# Nanobody substitutions against a Fido domain-containing protein

The nanobody covers a surface of helices and loops on its target, a Fido domain-containing protein from Bacillales. Aromatic and aliphatic side chains share this surface with several lysines and acidic residues.

Target sequence: MIVGLTANDIRLIHDIMLETYGGIPGIKDPGMLDYIAEKPFYGPFGLKGEAFPGLFLKAAIYMESIATLHCFNDAHKRTSIGCAEMFLNFNGYELDMHEGELFDLAIEIATKEKDIHQIAEWIEQHAVQIKDDK

Starting nanobody: EVQLVESGGGLVQPGGSLRLSCAASGRTVDDLDIGWFRQAPGQEREFVALIYAKSISTDYSDSAKGRFTISRDNAKNTVYLQMNSLKPEDTGVYFCAALDPRDPDREYWGQGTQVTVSS

Predicted complex (target, then binder):
Amino acid sequence: MIVGLTANDIRLIHDIMLETYGGIPGIKDPGMLDYIAEKPFYGPFGLKGEAFPGLFLKAAIYMESIATLHCFNDAHKRTSIGCAEMFLNFNGYELDMHEGELFDLAIEIATKEKDIHQIAEWIEQHAVQIKDDK
Amino acid sequence: EVQLVESGGGLVQPGGSLRLSCAASGRTVDDLDIGWFRQAPGQEREFVALIYAKSISTDYSDSAKGRFTISRDNAKNTVYLQMNSLKPEDTGVYFCAALDPRDPDREYWGQGTQVTVSS
């Protein structure tokens, strides 16, 4: 039901962030991208199922993992933002907030000021369902 | 590569407390997903608690929630499991396990420490 990101989705967002904002290209560890893509659905050590239940907790895990695990040479915070937005869009939501607010959240994640539940709550408060107005 | 040594197990009465330690070498514990698992004789190994690499985020089994706390001390390169309100069903060998997100198929396991909860 919930559609996750692939490693290729994450890589694509990273490429876009480098093209838009600059930075040093490169993936430090391709295996880490697969790990990040799967983490919201499959826990480490073969832990199964609902390690991170619900859409907004999964979005928070994508943001936290990308912002903190440093799988790229650069652009981690902006990539974490783009990935959370793409994941929500895949599942019928968009974020209704100022871009600066989302970047401030990414900084708080990187400095470990919020846990994943606080991140998820913040995302949920700012998420709006995409509606077909036509 | 990564070596894990558990300690702190022992015999404790029901309702008691115990703190397990998992001392790591070869890698910094902040870079690893580190978890505690336990196994009673004749039973499958079961998940207890997990702390994620580069994160304050944790996960607990239903049986551990509210009673156990996993934590990380980067200065000592050690992960702890604080176990409170212990019950006889908590008896078993407790293993520390680690996983590097850069190579997630490679798991590292300690040799275990015995915890016995008995009146």

Every structure and binding outcome here comes from computation, not from experiment. Numbering is sequential along each chain, with no antibody scheme applied. Each mutant is compared with the parent sequence, meaning the best design up to that point.

## 1. P101D

Our calculations indicate that P101D, in CDR3, strongly disfavors complex formation. The proline rests against target Y35 and L69, whereas the mutant cannot be placed reliably. A charge probably suits this nonpolar patch poorly.

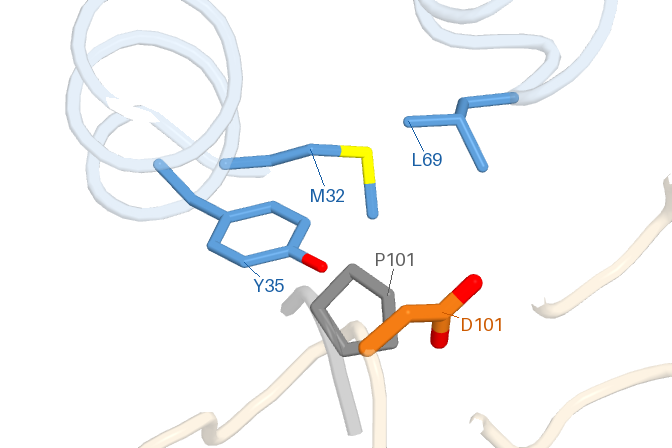
P101D near target M32, Y35 and L69, with the old side chain gray, the new one orange and target residues blue. Only one of the repeated predictions is pictured each time, with dashes for its possible hydrogen bonds; the description keeps to bonds found in a majority of the models.

## 2. S57I

S57I, in CDR2, seems to hurt predicted binding. Isoleucine keeps the contact with target I116 and adds target F52 and I61, but loses serine's hydrogen bond to target E64. The extra packing apparently cannot replace a small polar group.

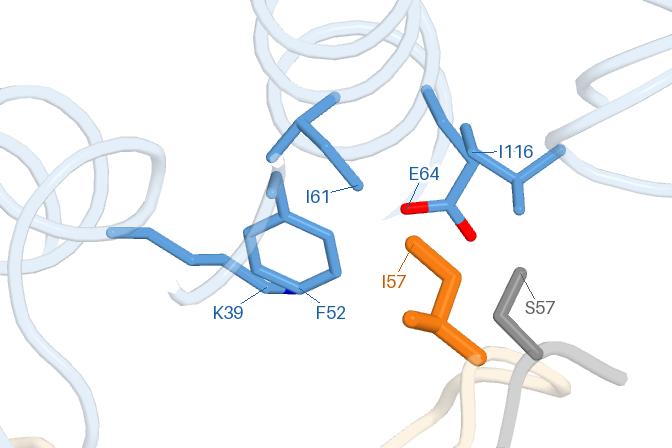
S57I with target F52, I61, E64 and I116.

## 3. P101L

Under P101L, predicted affinity moves downward. Leucine still meets target Y35 and L69, but neighboring binder R102 loses target D29 and M32. The proline ring may hold CDR3 in a shape that fits this surface.

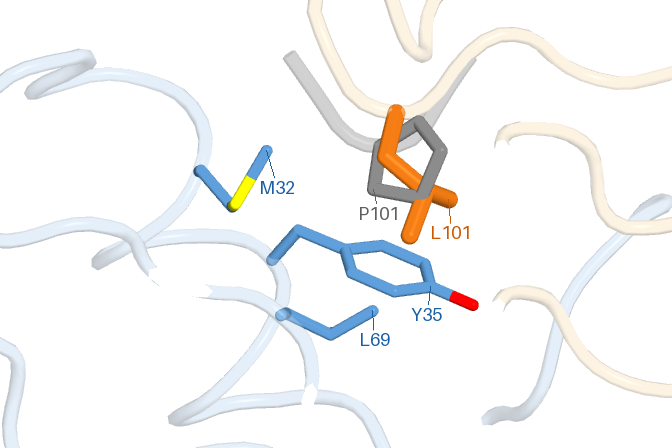
P101L beside target M32, Y35 and L69.

## 4. S55Y

The calculations indicate that S55Y, in CDR2, disfavors the complex. Tyrosine keeps the hydrogen bond to target E64 and adds one to target K39, but the nanobody shifts, perhaps to make room for the ring. Binder D33 and S57 lose their hydrogen bonds to target Y35 and E64, respectively.

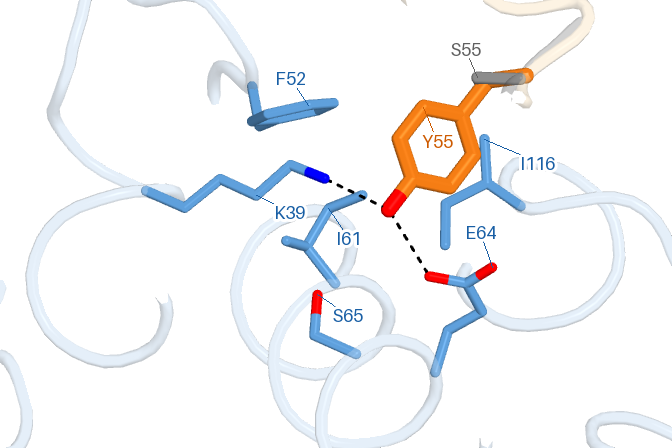
S55Y near target K39, I61 and E64, with the old binder laid onto the new pose.

## 5. L99R

L99R, in CDR3, appears to weaken modelled binding. Arginine touches target P44 and F45 as leucine does, while binder P104 loses target Y35. The new charge finds no acidic partner, which may explain the cost.

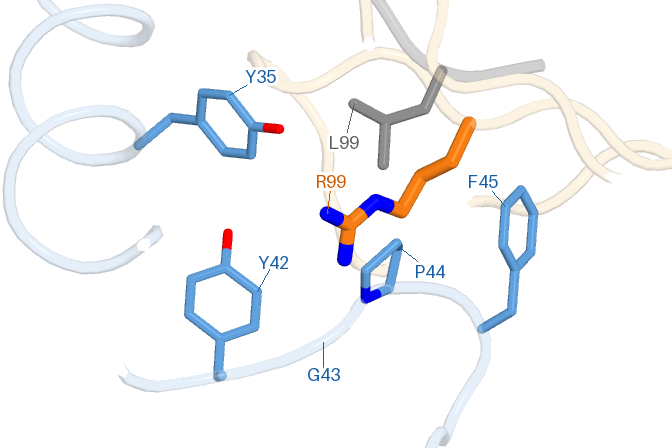
L99R with target Y35, P44 and F45.

## 6. L99Y

Under L99Y, computed affinity stays about level, and the parent sequence is retained. Tyrosine holds target P44 and F45 and also reaches target Y35, which binder P104 again releases. The gain and loss may cancel.

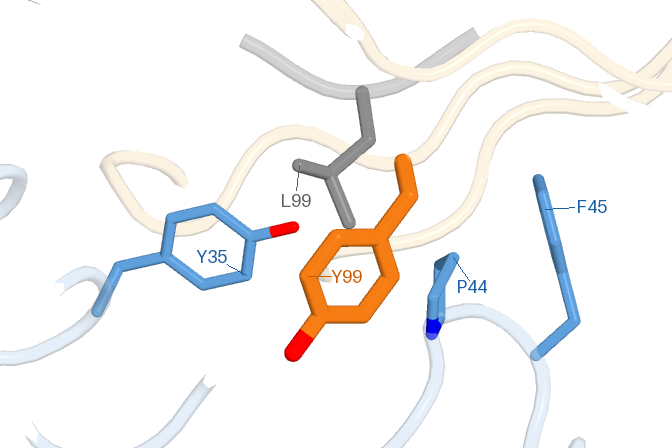
L99Y with target Y35, P44 and F45.

## 7. D33E

Our calculations indicate that D33E, in CDR1, favors complex formation. Glutamate preserves the hydrogen bond to target Y35 and the contact with target P44, while adding packing against that tyrosine and a salt bridge to target K39. Binder L99 also gains target Y35. The extra methylene plausibly brings the carboxylate within reach of the lysine. D33E joins the parent sequence.

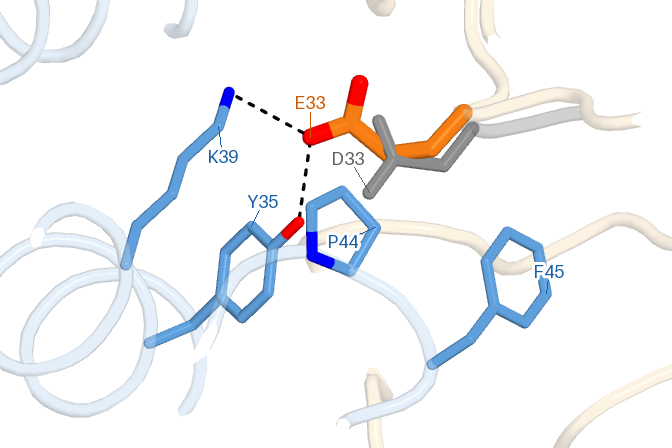
D33E among target Y35, K39 and P44.

## 8. G35F

G35F, in CDR1, seems to hurt predicted binding. Glycine only grazes target F45, whereas phenylalanine contacts target P44, F45 and L47. Despite some gains elsewhere, binder E33 and L50 lose target P44, and binder D30 loses its salt bridge to target K112. The ring may displace its neighbors.

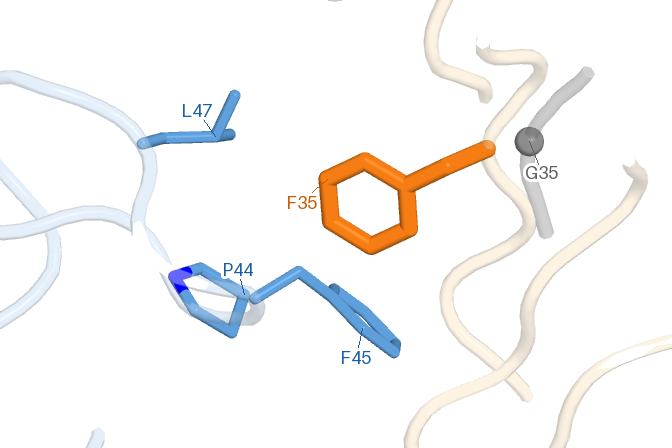
G35F with target P44, F45 and L47.

## 9. R102P

Under R102P, in CDR3, expected affinity falls. Proline retains arginine's contacts with target D29 and M32, but binder P101 comes away from target L69. Consecutive prolines may constrain the loop unfavorably.

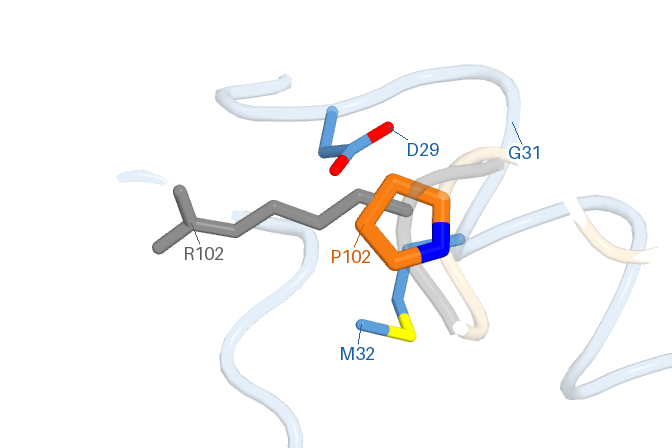
R102P beside target D29 and M32.

## 10. S57N

By our calculations, S57N disfavors the complex. Asparagine still hydrogen-bonds to target E64 but lacks the bond that serine makes to the backbone of target I116 in the current parent sequence. Binder I56 also loses target K114. Together with S57I, this suggests that size matters here, whatever the polarity.

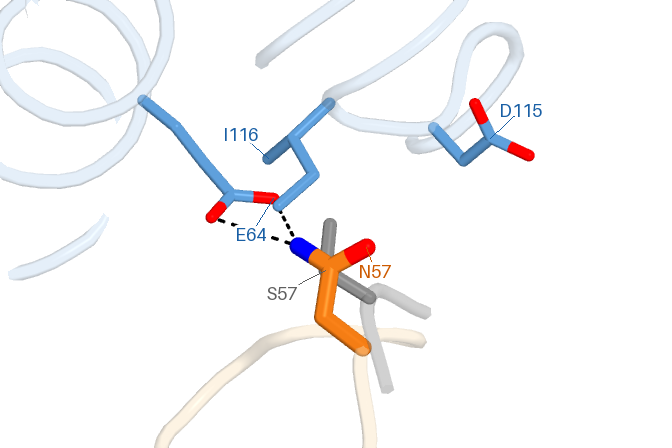
S57N with target E64, D115 and I116.

## 11. S55R

S55R seems to hurt modelled binding severely. Arginine forms a salt bridge with target E64 and a hydrogen bond with target S65, but lies close to the positive charge of target K39. Binder E33 and Y52 both lose target P44. Bulk is a likely problem, as with tyrosine, and repulsion may compound it.

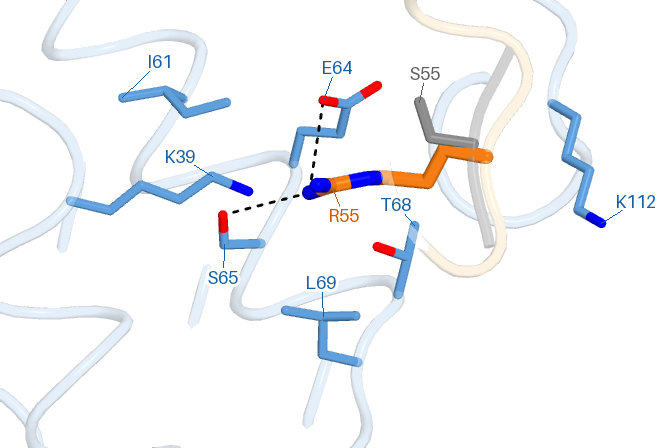
S55R among target K39, E64, S65 and T68.

## 12. G35R

Under G35R, predicted affinity drops sharply. No dependable bound structure emerges, so there are no new contacts to compare. Taken with G35F, the result suggests little room beside target F45, especially for a charged group.

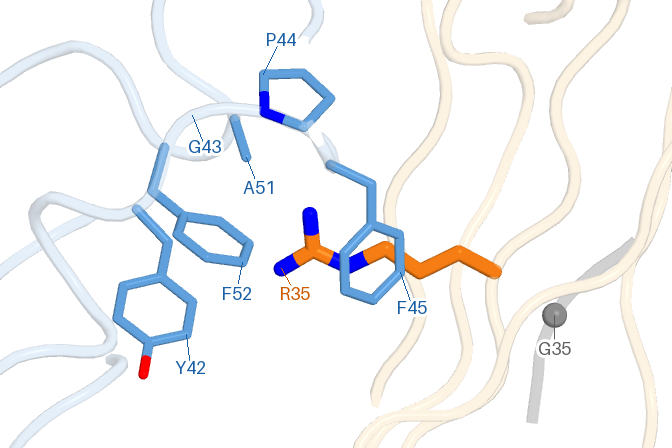
G35R near target P44, F45 and F52.

## 13. P101F

The calculations indicate that P101F disfavors complex formation. Phenylalanine meets target M32, Y35 and L69, just as proline now does, while binder L99 loses target P44. With aspartate and leucine also faring worse, proline's shape seems to matter beyond its nonpolar character.

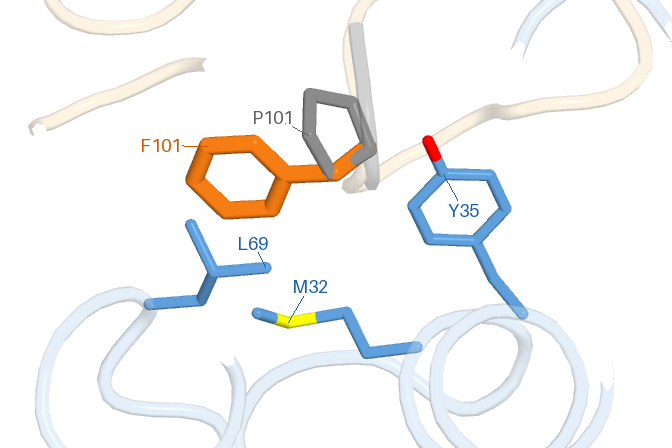
P101F beside target M32, Y35 and L69.

## 14. Y52F

Y52F, in CDR2, seems to help predicted binding. The ring stays against target K39 and F52 and exchanges target P44 for I116. Elsewhere, binder E44 gains a salt bridge to target K48, the backbone of binder T58 hydrogen-bonds to target H117, and binder D59 meets target F52. Removing the hydroxyl may let the nanobody settle more closely. Y52F is carried forward with D33E.

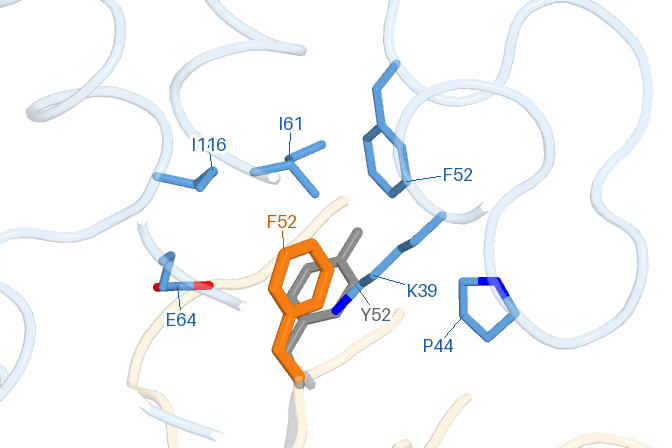
Y52F among target K39, P44, F52 and I116.

## 15. K54Q

Under K54Q, in CDR2, computed affinity hardly moves, so lysine stays. Both side chains lie against target L69, suggesting that the charge contributes little.

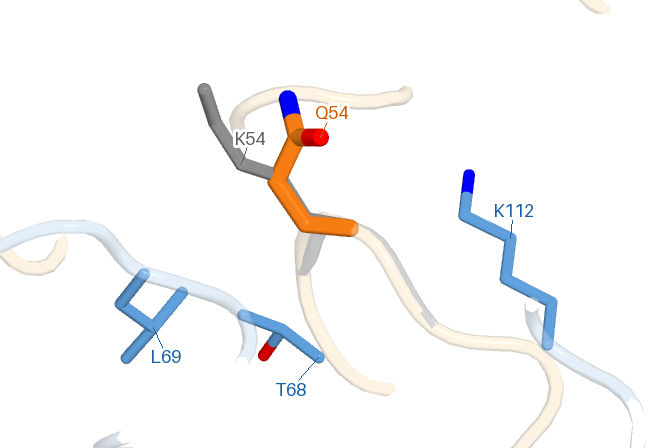
K54Q near target T68, L69 and K112.

## 16. A98D

Our calculations indicate that A98D, in CDR3, strongly disfavors the complex. Alanine only brushes target F45, and the mutant has no reliable placement, so contacts do not explain the drop. Aspartate might bury a charge or disturb the base of the loop.

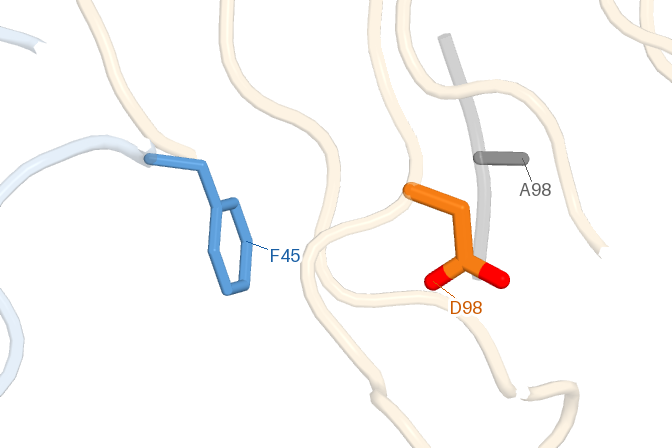
A98D beside target F45.

## 17. P104Y

P104Y, in CDR3, seems neutral for predicted binding and is not kept. Tyrosine retains target Y35, reaches target D34 and hydrogen-bonds to target E38. Binder E33 loses target P44, which may offset these gains.

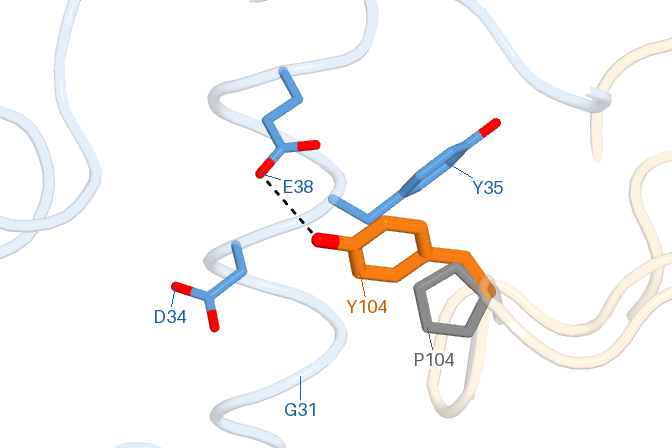
P104Y with target D34, Y35 and E38.

## The best design and what the target wants

The best design carries D33E and Y52F. It is predicted to bind far better than the starting nanobody, and its interface is modelled with confidence.

Final sequence: EVQLVESGGGLVQPGGSLRLSCAASGRTVDDLEIGWFRQAPGQEREFVALIFAKSISTDYSDSAKGRFTISRDNAKNTVYLQMNSLKPEDTGVYFCAALDPRDPDREYWGQGTQVTVSS

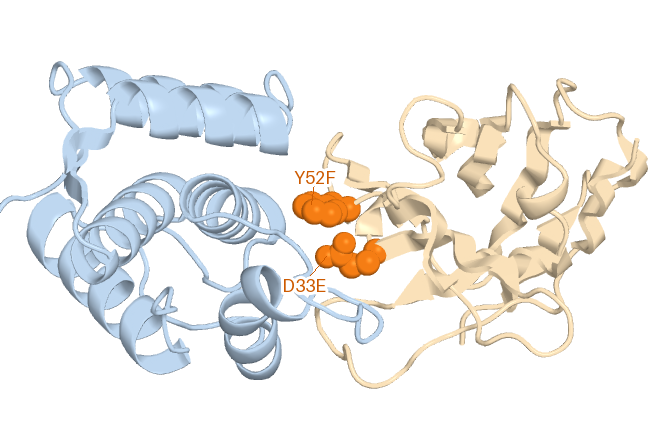
The final complex, with the target pale blue, the binder pale orange and the substituted side chains as orange spheres.

The predictions favor an acid at binder position 33 long enough to engage both target Y35 and K39, and an aromatic ring without a hydroxyl at binder position 52. They favor serines at binder 55 and 57 for hydrogen bonds to target E64, and proline at binder 101 against target M32, Y35 and L69. Binder F37, F47, L50 and L99 provide nonpolar cover for the target loop bearing P44, F45 and L47, although of these only L99 is varied here.

Binder positions 54, 99 and 104 tolerate glutamine, tyrosine and tyrosine, respectively, without a clear predicted gain. The predictions argue against larger side chains at binder 35, 55 and 57, aspartate at 98 or 101, arginine at 99 and proline at 102. Overall, they favor conservative changes that add interactions while preserving the existing hydrogen bonds and salt bridges.